A binder for 1,4-dihydroxy-2-naphthoyl-CoA hydrolase from Cyanophyceae had to cover a chemically mixed site, where a strand, a helix and nearby loops placed nonpolar side chains beside polar and charged groups. Burying nonpolar surface is generally favorable, whereas stripping water from polar groups carries a cost unless they find new partners.

Target sequence: MHKPFTYDRSIHFQDTDAAGVVYFANGLSLCHEAYEASLVMSGINLRAFFGGKEIAVPVTHASIDFFKPMFCGDRITIELTPILLSPASFQIEYQLLSDEVLFDEGFNGEGLEKKAIAKALTKHVCINPTTRKRCDLSHELLSWIDSCGSREQSK

Starting minibinder, 63 residues: YALYETMEGLANRYLRNPEVSDEAKHAIRRLVAELRIAKNAGDEATFFRLSKELLRVMNEASQ

Folding the sequences together gives this model.
């Protein structure tokens, strides 16, 4: 019933390092792509948002734990869940999942079982870009949290 | 409304905090109740207005 925001992505050559795997900094960059996509889906104009017009949301913490390597050509799904930490801060939890198809376990089966490849966490603080002081989350960020952690919305 | 559950969870941390004044706790409880009513009525404008107000009250309570 309730599902996190999901972002499908193929791993490209430029996402990998000299060892042929996604480097941890590139893994966080993939998470940021999912974050950007989620903002767009909630109706936020990215140019205005990241341009610091009303609010700035700098990252204060970022981490990623890899469970399995990611190689060029892999297909993954990134699940994104924003969580309020305080009236002026939030975190985003990411799950990076393999889009494996379970052909060996059933006919007509598509990738019904997804394996966790990595998890990531970013923490963000909301600041007024003019004063550089903490401020409450904006209306559009509240709307974004509602849409990303959402159950399906009837339209 | 996924936001309601997140807001309720955050508010509950303030309600359980002994350093938050009784006056602030009463305001937070009232706002959570009003937020639930707006959610159940499908009144999105009221819901987001109350959400913003609840954040403001909690921010003031945390000093």
């Amino acid at each position: 019933m309730h599902k996190p925001f999901t972002y499908d992505r193929s791993i490209h050559f430029q996402d990998t390092d000299a060892a042929g795997v996604v480097y941890f900094a590139n893994g966080l960059s993939l998470c940021h792509e999912a974050y950007e996509a989620s903002l767009v889906m909630s109706g936020i104009n990215l140019r205005a948002f990241f341009g610091g017009k009303e609010i700035a949301v700098p990252v204060t913490h970022a981490s990623i734990d890899f469970f399995k390597p990611m190689f060029c050509g892999d297909r993954i799904t990134i699940e994104l869940t924003p969580i309020l930490l305080s009236p002026a801060s939030f975190q985003i939890e990411y799950q990076l999942l393999s889009d494996e198809v379970l052909f060996d376990e059933g006919f007509n089966g598509e990738g019904l079982e997804k394996k966790a490849i990595a998890k990531a966490l970013t923490k963000h603080v909301c600041i007024n870009p003019t004063t550089r002081k903490r401020c409450d989350l904006s209306h559009e960020l509240l709307s974004w949290i509602d849409s990303c952690g959402s159950r399906e919305q009837s339209k | 409304y996924a936001l309601y559950e997140t807001m309720e969870g955050l508010a509950n941390r303030y309600l359980r905090n002994p350093e938050v004044s009784d006056e602030a706790k009463h305001a937070i409880r009232r706002l959570v109740a009003e937020l639930r009513i707006a959610k159940n009525a499908g009144d999105e404008a009221t819901f987001f207005r109350l959400s913003k107000e609840l954040l403001r009250v909690m921010n003031e309570a945390s000093q």

All structures were predicted and all effects were calculated from the modelled interface, rather than measured. Each mutant was made from, and compared with, the best design at that point, called the template. The initial template was the starting minibinder, which could not be placed on the target with confidence.

The replacements T6Q and M7L, both in binder helix 1, were predicted to improve binding greatly. The binder now adopted a defined pose, in which Q6 hydrogen-bonded to the backbone of target P82 and L84 and rested against target I83, while L7 contacted target L84. A glutamine amide can both donate and accept hydrogen bonds, which suits exposed strand backbone, and leucine offers a nonpolar partner for a target leucine. The shares of the two replacements could not be separated, and both were carried into the new template.

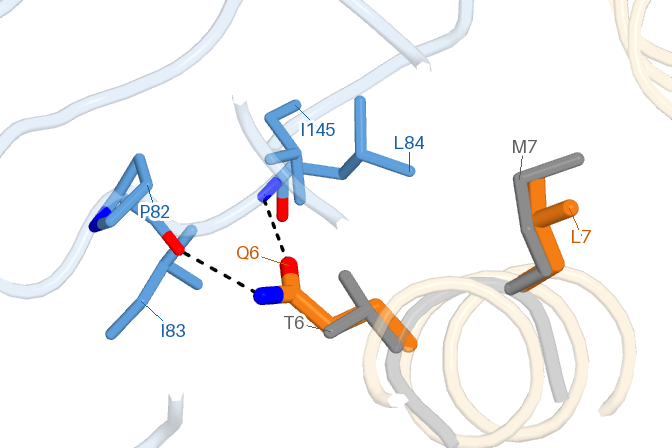
T6Q and M7L beside target P82, I83 and L84, with old side chains in gray, new ones in orange and target residues in blue. Only one of the repeated predictions is pictured each time, with dashes for its possible hydrogen bonds; the text goes by what most predictions agree on, which may be fewer bonds.

A2H, at the start of helix 1, was disfavored by the calculation. Binder A2 had touched target H2 and hydrogen-bonded through its backbone to target D146. The histidine kept these interactions and also reached target G149, so the contacts did not explain the result. Alanine was retained.

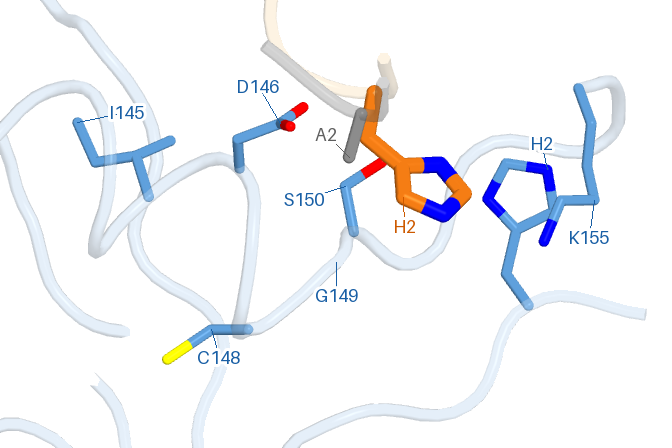
Binder replacement A2H with target H2, D146 and G149.

With L7F in helix 1 and R56P in helix 3, predicted affinity decreased. F7 lay against target L84 as the leucine had, and P56, like the arginine, only grazed target D136. Proline lacks the amide hydrogen needed within a helix and may have strained helix 3, although a poorer fit of the phenyl ring was also possible. Neither replacement was kept.

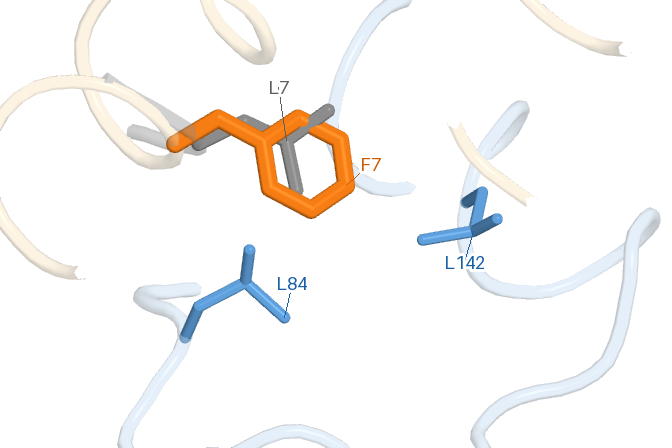
L7F with target L84 and L142.

F48K, in helix 3, left predicted affinity essentially unchanged. The phenylalanine had covered target H139, L142, S143 and D146, whereas the lysine merely brushed target H139 and S143. Binder K52 meanwhile gained contact with target H139. The aromatic ring thus appeared dispensable despite the surface it covered, but the template stayed as it was.

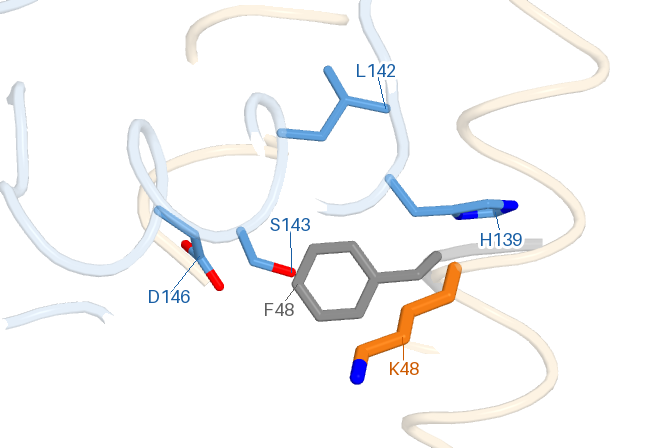
F48K with target H139, L142, S143 and D146.

The helix 1 mutant carrying L3R and L7Y was predicted to bind far worse, and no reliable pose was obtained. In the template, L3 had nestled against target L142, I145 and D146, with its backbone hydrogen-bonded to that aspartate, and L7 had met target L84. A charged group and a bulky phenol probably suited this largely nonpolar patch poorly, though either might have caused most of the loss. Both leucines were retained.

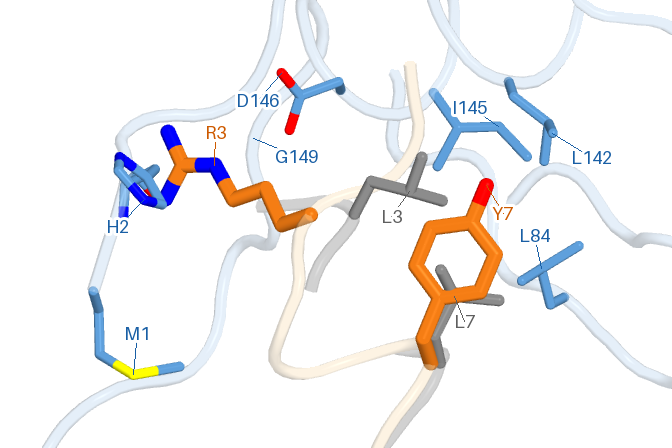
L3R and L7Y laid onto the template's pose, with target L84, L142, I145 and D146.

For K52Y, in helix 3, the predicted effect was negative. K52 had donated a hydrogen bond to the backbone of target L137 while lying along target L142. The tyrosine contacted target S138 and L142 but made no such bond, and a new hydrogen bond from binder N59 to target D136 evidently did not compensate. This suggested that the lysine's flexible reach to the backbone mattered more than aromatic bulk, and the template was unchanged.

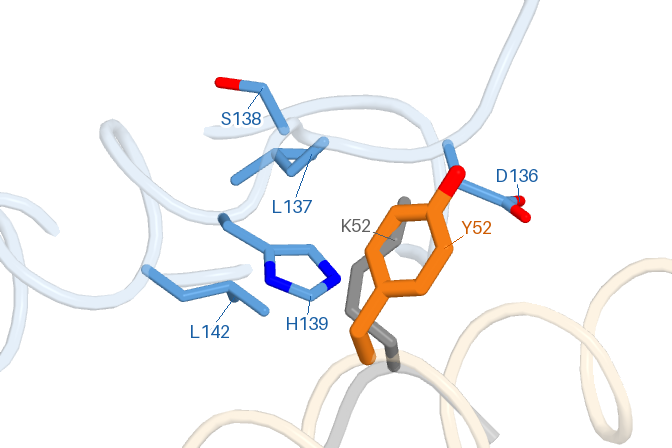
K52Y with target L137, S138 and L142.

Combining Y14A in helix 1 with L55F in helix 3 was expected to hurt binding. A14 gave up the tyrosine's marginal contact with target P87, while F55 met the same target residues as the leucine: P87, D136 and L142. Elsewhere, binder Q6 gained contact with target L84 and binder N59 hydrogen-bonded to target D136, but binder F48 and K52 lost contact with target D146 and L142, respectively. The larger ring may have shifted helix 3, although its effect was not isolated. The mutant was set aside.

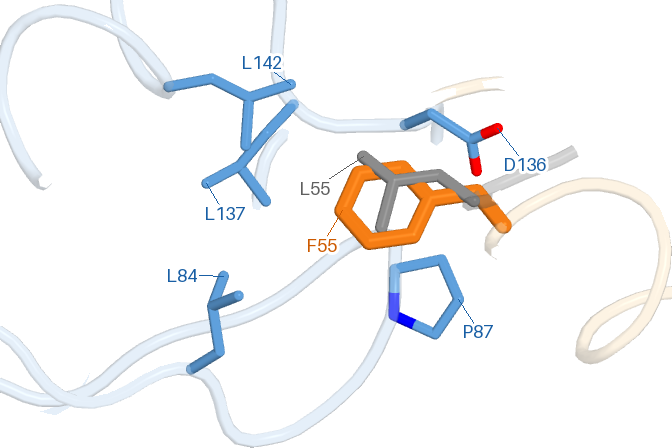
L55F with target P87, D136 and L142.

Y1R, at the binder's N-terminus, together with F48K was favored by the calculation. Y1 had scarcely reached target D146, whereas R1 lay against it and formed a salt bridge. K48 gave up the phenylalanine's packing and only skimmed target H139, binder K52 gained contact with that histidine, and binder L3 lost contact with target I145. Because F48K alone had been neutral on the same template, the gain most likely came from pairing the arginine with the carboxylate. Both replacements entered the template.

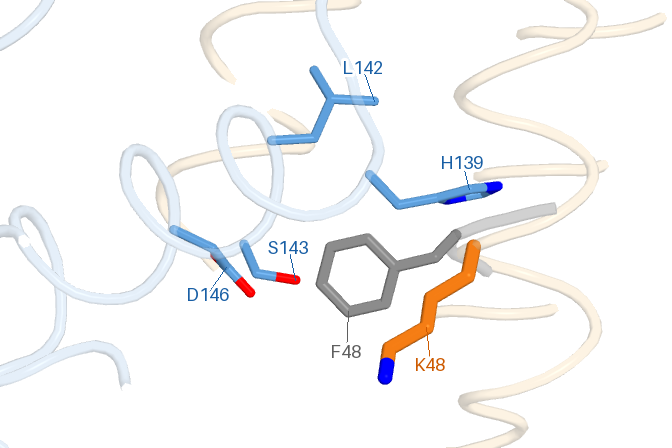
F48K, from the mutant also carrying Y1R, with target H139, L142, S143 and D146.

Predicted affinity decreased with L3F in helix 1. The phenylalanine kept the leucine's contacts with target L142 and D146 and added target I145, but the backbones of binder residues 2 and 3 no longer hydrogen-bonded to target D146. Binder A2 also parted from target G149 and binder L55 from target D136, while binder E44 approached the like charge of target D146. A new salt bridge between binder K52 and target D136 did not offset these changes. The ring probably displaced the start of helix 1, and leucine was kept.

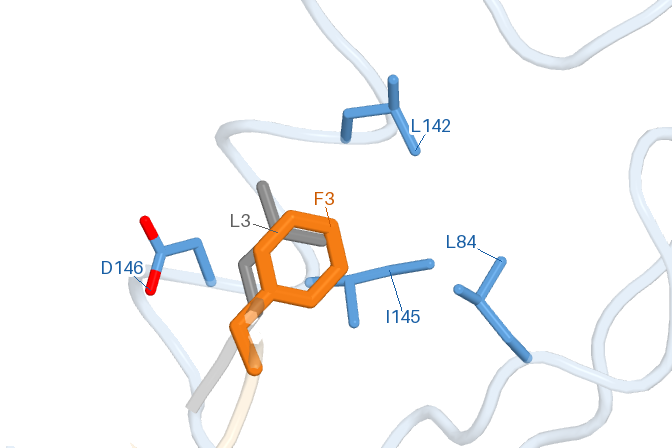
L3F with target L84, L142, I145 and D146.

The K52Q mutant was predicted to bind worse. Glutamine preserved the packing against target H139 and L142, and binder L55 gained contact with target L137, but the hydrogen bond from position 52 to the target L137 backbone disappeared. As with tyrosine, loss of that bond was the likely cause, here perhaps because the shorter, neutral side chain could not engage the carbonyl. Lysine remained in the template.

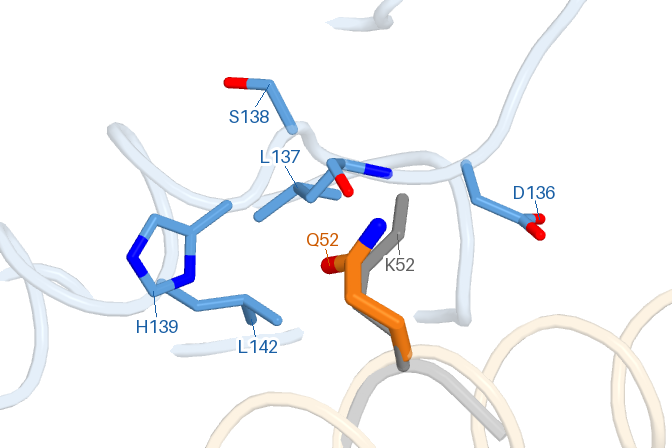
K52Q with target L137, H139 and L142.

L7P and L10P, both within helix 1, had a strongly negative predicted effect, and the binder could no longer be placed reliably. Both leucines had contacted target L84, with L10 extending to target S86. Prolines on successive turns would be expected to distort the helix as well as remove much of the nonpolar surface facing the target strand. Neither was carried forward.

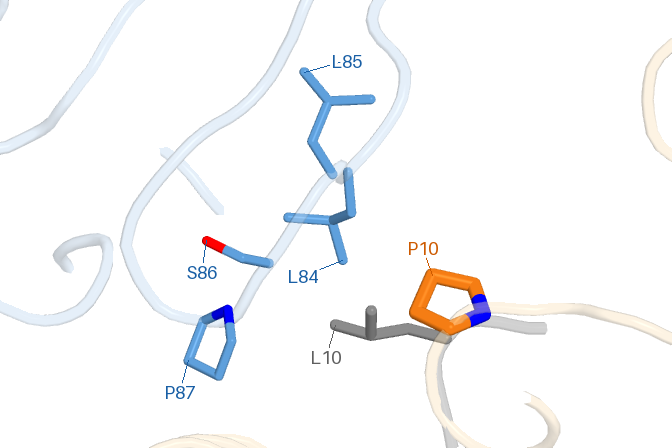
L10P superposed on the template's pose, with target L84, L85, S86 and P87.

The pair R1S and Q6R was disfavored by the calculation. S1 hydrogen-bonded to target D146 in place of the arginine's salt bridge. R6 still bonded to the backbone of target P82 and touched target L84, and it reached target I145, but it lost the glutamine's bond to the target L84 backbone and its contact with target I83. An arginine side chain donates hydrogen bonds but does not accept them, so it plausibly filled only part of the amide's role. Either replacement could have contributed, and neither was kept.

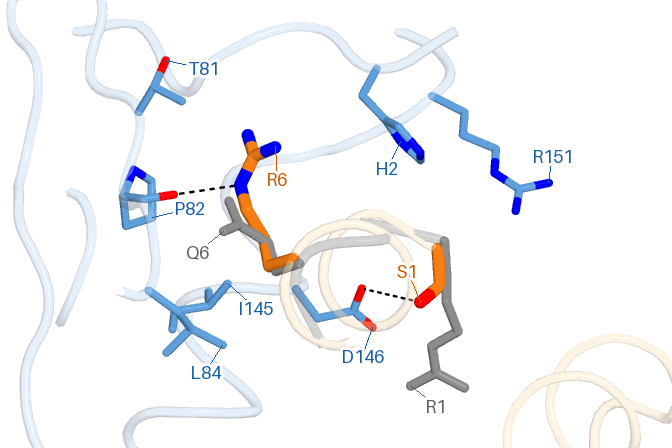
Q6R and R1S with target P82, L84, I145 and D146.

With N59R, near the end of helix 3, predicted affinity increased. The asparagine had contacted only target P87, whereas the arginine kept that contact and extended to target D136, forming a salt bridge. Binder Y14 drew back from target P87. A long cationic side chain appeared well matched to this loop aspartate, much as at the binder's N-terminus, and the mutant became the template.

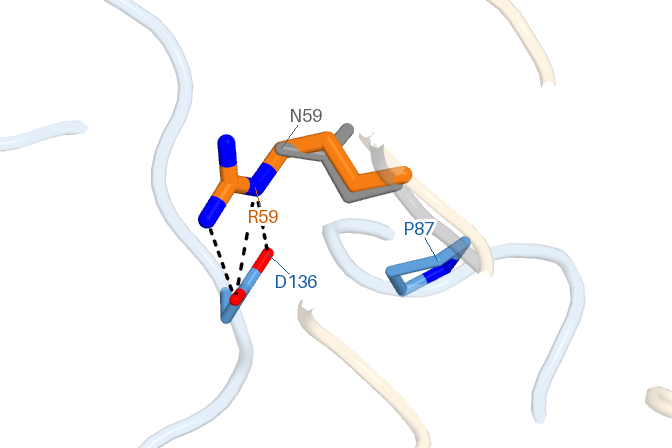
N59R with target P87 and D136.

Q6V was expected to hurt binding severely and gave no dependable model of the complex. Q6 had hydrogen-bonded to the backbone of target P82 and L84 while resting on target I83. Valine is short, branches close to the main chain and has no polar side-chain group, so it presumably could not hold helix 1 against the strand in the same way. Glutamine was retained.

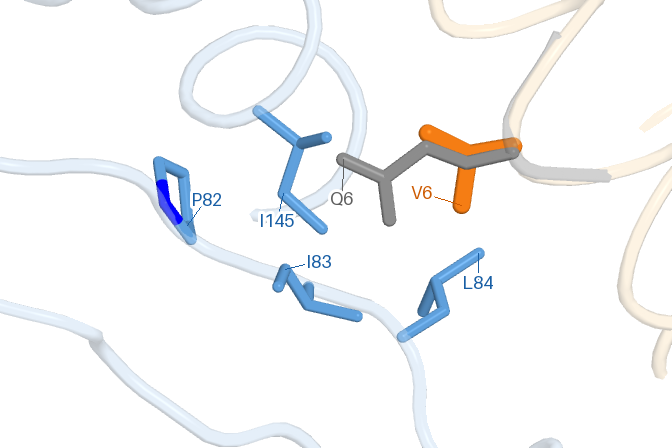
Q6V laid onto the template's pose, with target P82, I83 and L84.

The mutant combining L10T in helix 1 with K52N in helix 3 was predicted to bind far worse, and its position on the target was uncertain. L10 had covered target L84 and S86, and K52 had bonded to the backbone of target L137 while contacting target H139 and L142. Shorter polar side chains may have loosened both helices from the target at once, although their separate effects were unknown. The template was unchanged.

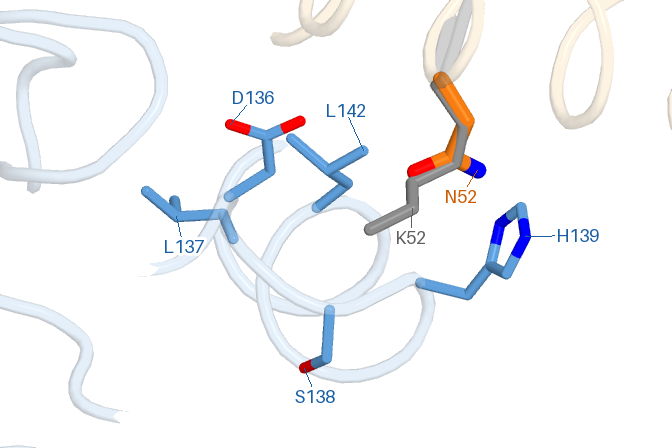
K52N superposed on the template's pose, with target L137, H139 and L142.

L3Y with Y14V, at opposite ends of helix 1, was strongly disfavored by the calculation, which yielded no trustworthy pose. L3 had sat against target L142 and D146, with a backbone hydrogen bond to the latter, whereas Y14 had only a glancing contact with target P87. Given the result for L3F, poor accommodation of an aromatic ring at position 3 was the likelier explanation, but valine's low helix propensity could also have contributed. Neither replacement was adopted.

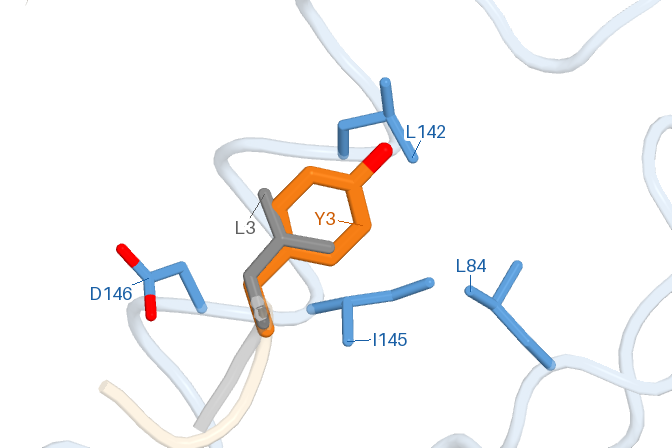
L3Y laid onto the template's pose, with target L142, I145 and D146.

The predicted effect of R49F, in helix 3, was negative. Neither side chain made a persistent contact with the target, so direct interactions offered no explanation. Arginine was kept.

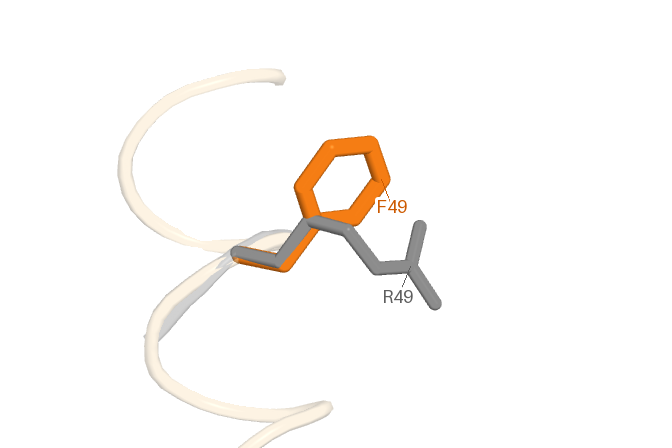
R49F, with no target residue near enough to be drawn.

For Q6L, predicted affinity decreased sharply, and the binder lacked a well-defined pose. Leucine is closer to glutamine in size than valine is, and it favors helices, yet its side chain likewise cannot hydrogen-bond to the backbone of target P82 and L84. Together, the two nonpolar replacements pointed to the amide as the important feature of position 6. The template again kept glutamine.

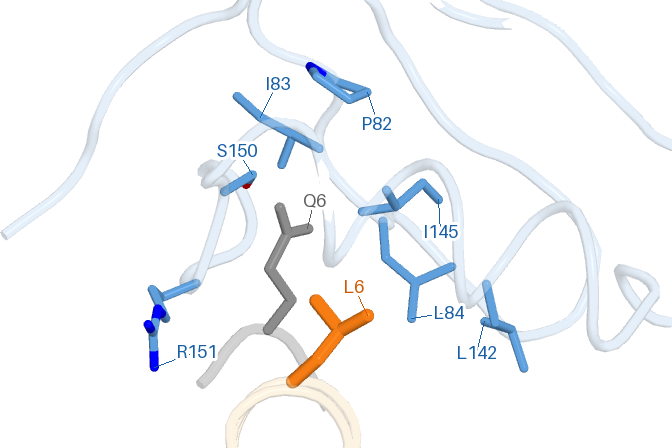
Q6L superposed on the template's pose, with target P82, I83, L84 and I145.

The best design of the series was the template obtained with N59R, which differed from the start by Y1R, T6Q, M7L, F48K and N59R. It was predicted to bind far better than the starting minibinder, and its interface was modelled with confidence.

Final sequence: RALYEQLEGLANRYLRNPEVSDEAKHAIRRLVAELRIAKNAGDEATFKRLSKELLRVMREASQ

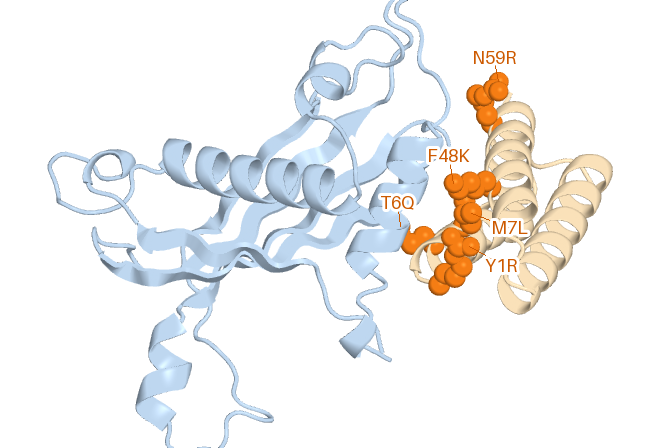
The whole final complex, with the target in pale blue, the binder in pale orange and the side chains that differ from the start as orange spheres.

Overall, the predictions favored a binder that laid helix 1 along the target strand and helix 3 over the loop leading into the target helix. Glutamine at binder position 6 had the clearest support, with its amide bonded to the backbone of target P82 and L84. Leucines at binder positions 3, 7, 10 and 55 supplied the nonpolar contact around target L84, P87 and L142, although only position 3 was varied alone. Lysine was preferred at position 52, where it reached the backbone of target L137. Arginines at positions 1 and 59 paired with target D146 and D136, respectively, and the backbone of binder A2 and L3 also bonded to target D146. Binder E5 and R13 hydrogen-bonded to target H2 and the target L85 backbone, respectively, but were never varied, while position 48 did not need an aromatic ring.

The calculation disfavored nonpolar side chains at position 6, replacements at position 52 that gave up the backbone hydrogen bond, and mutants that put prolines within the helices or aromatic rings in place of the interface leucines. The predicted preference of this site was for leucine-sized packing on its nonpolar patch, hydrogen-bond partners for its exposed backbone, and long cationic side chains beside its aspartates.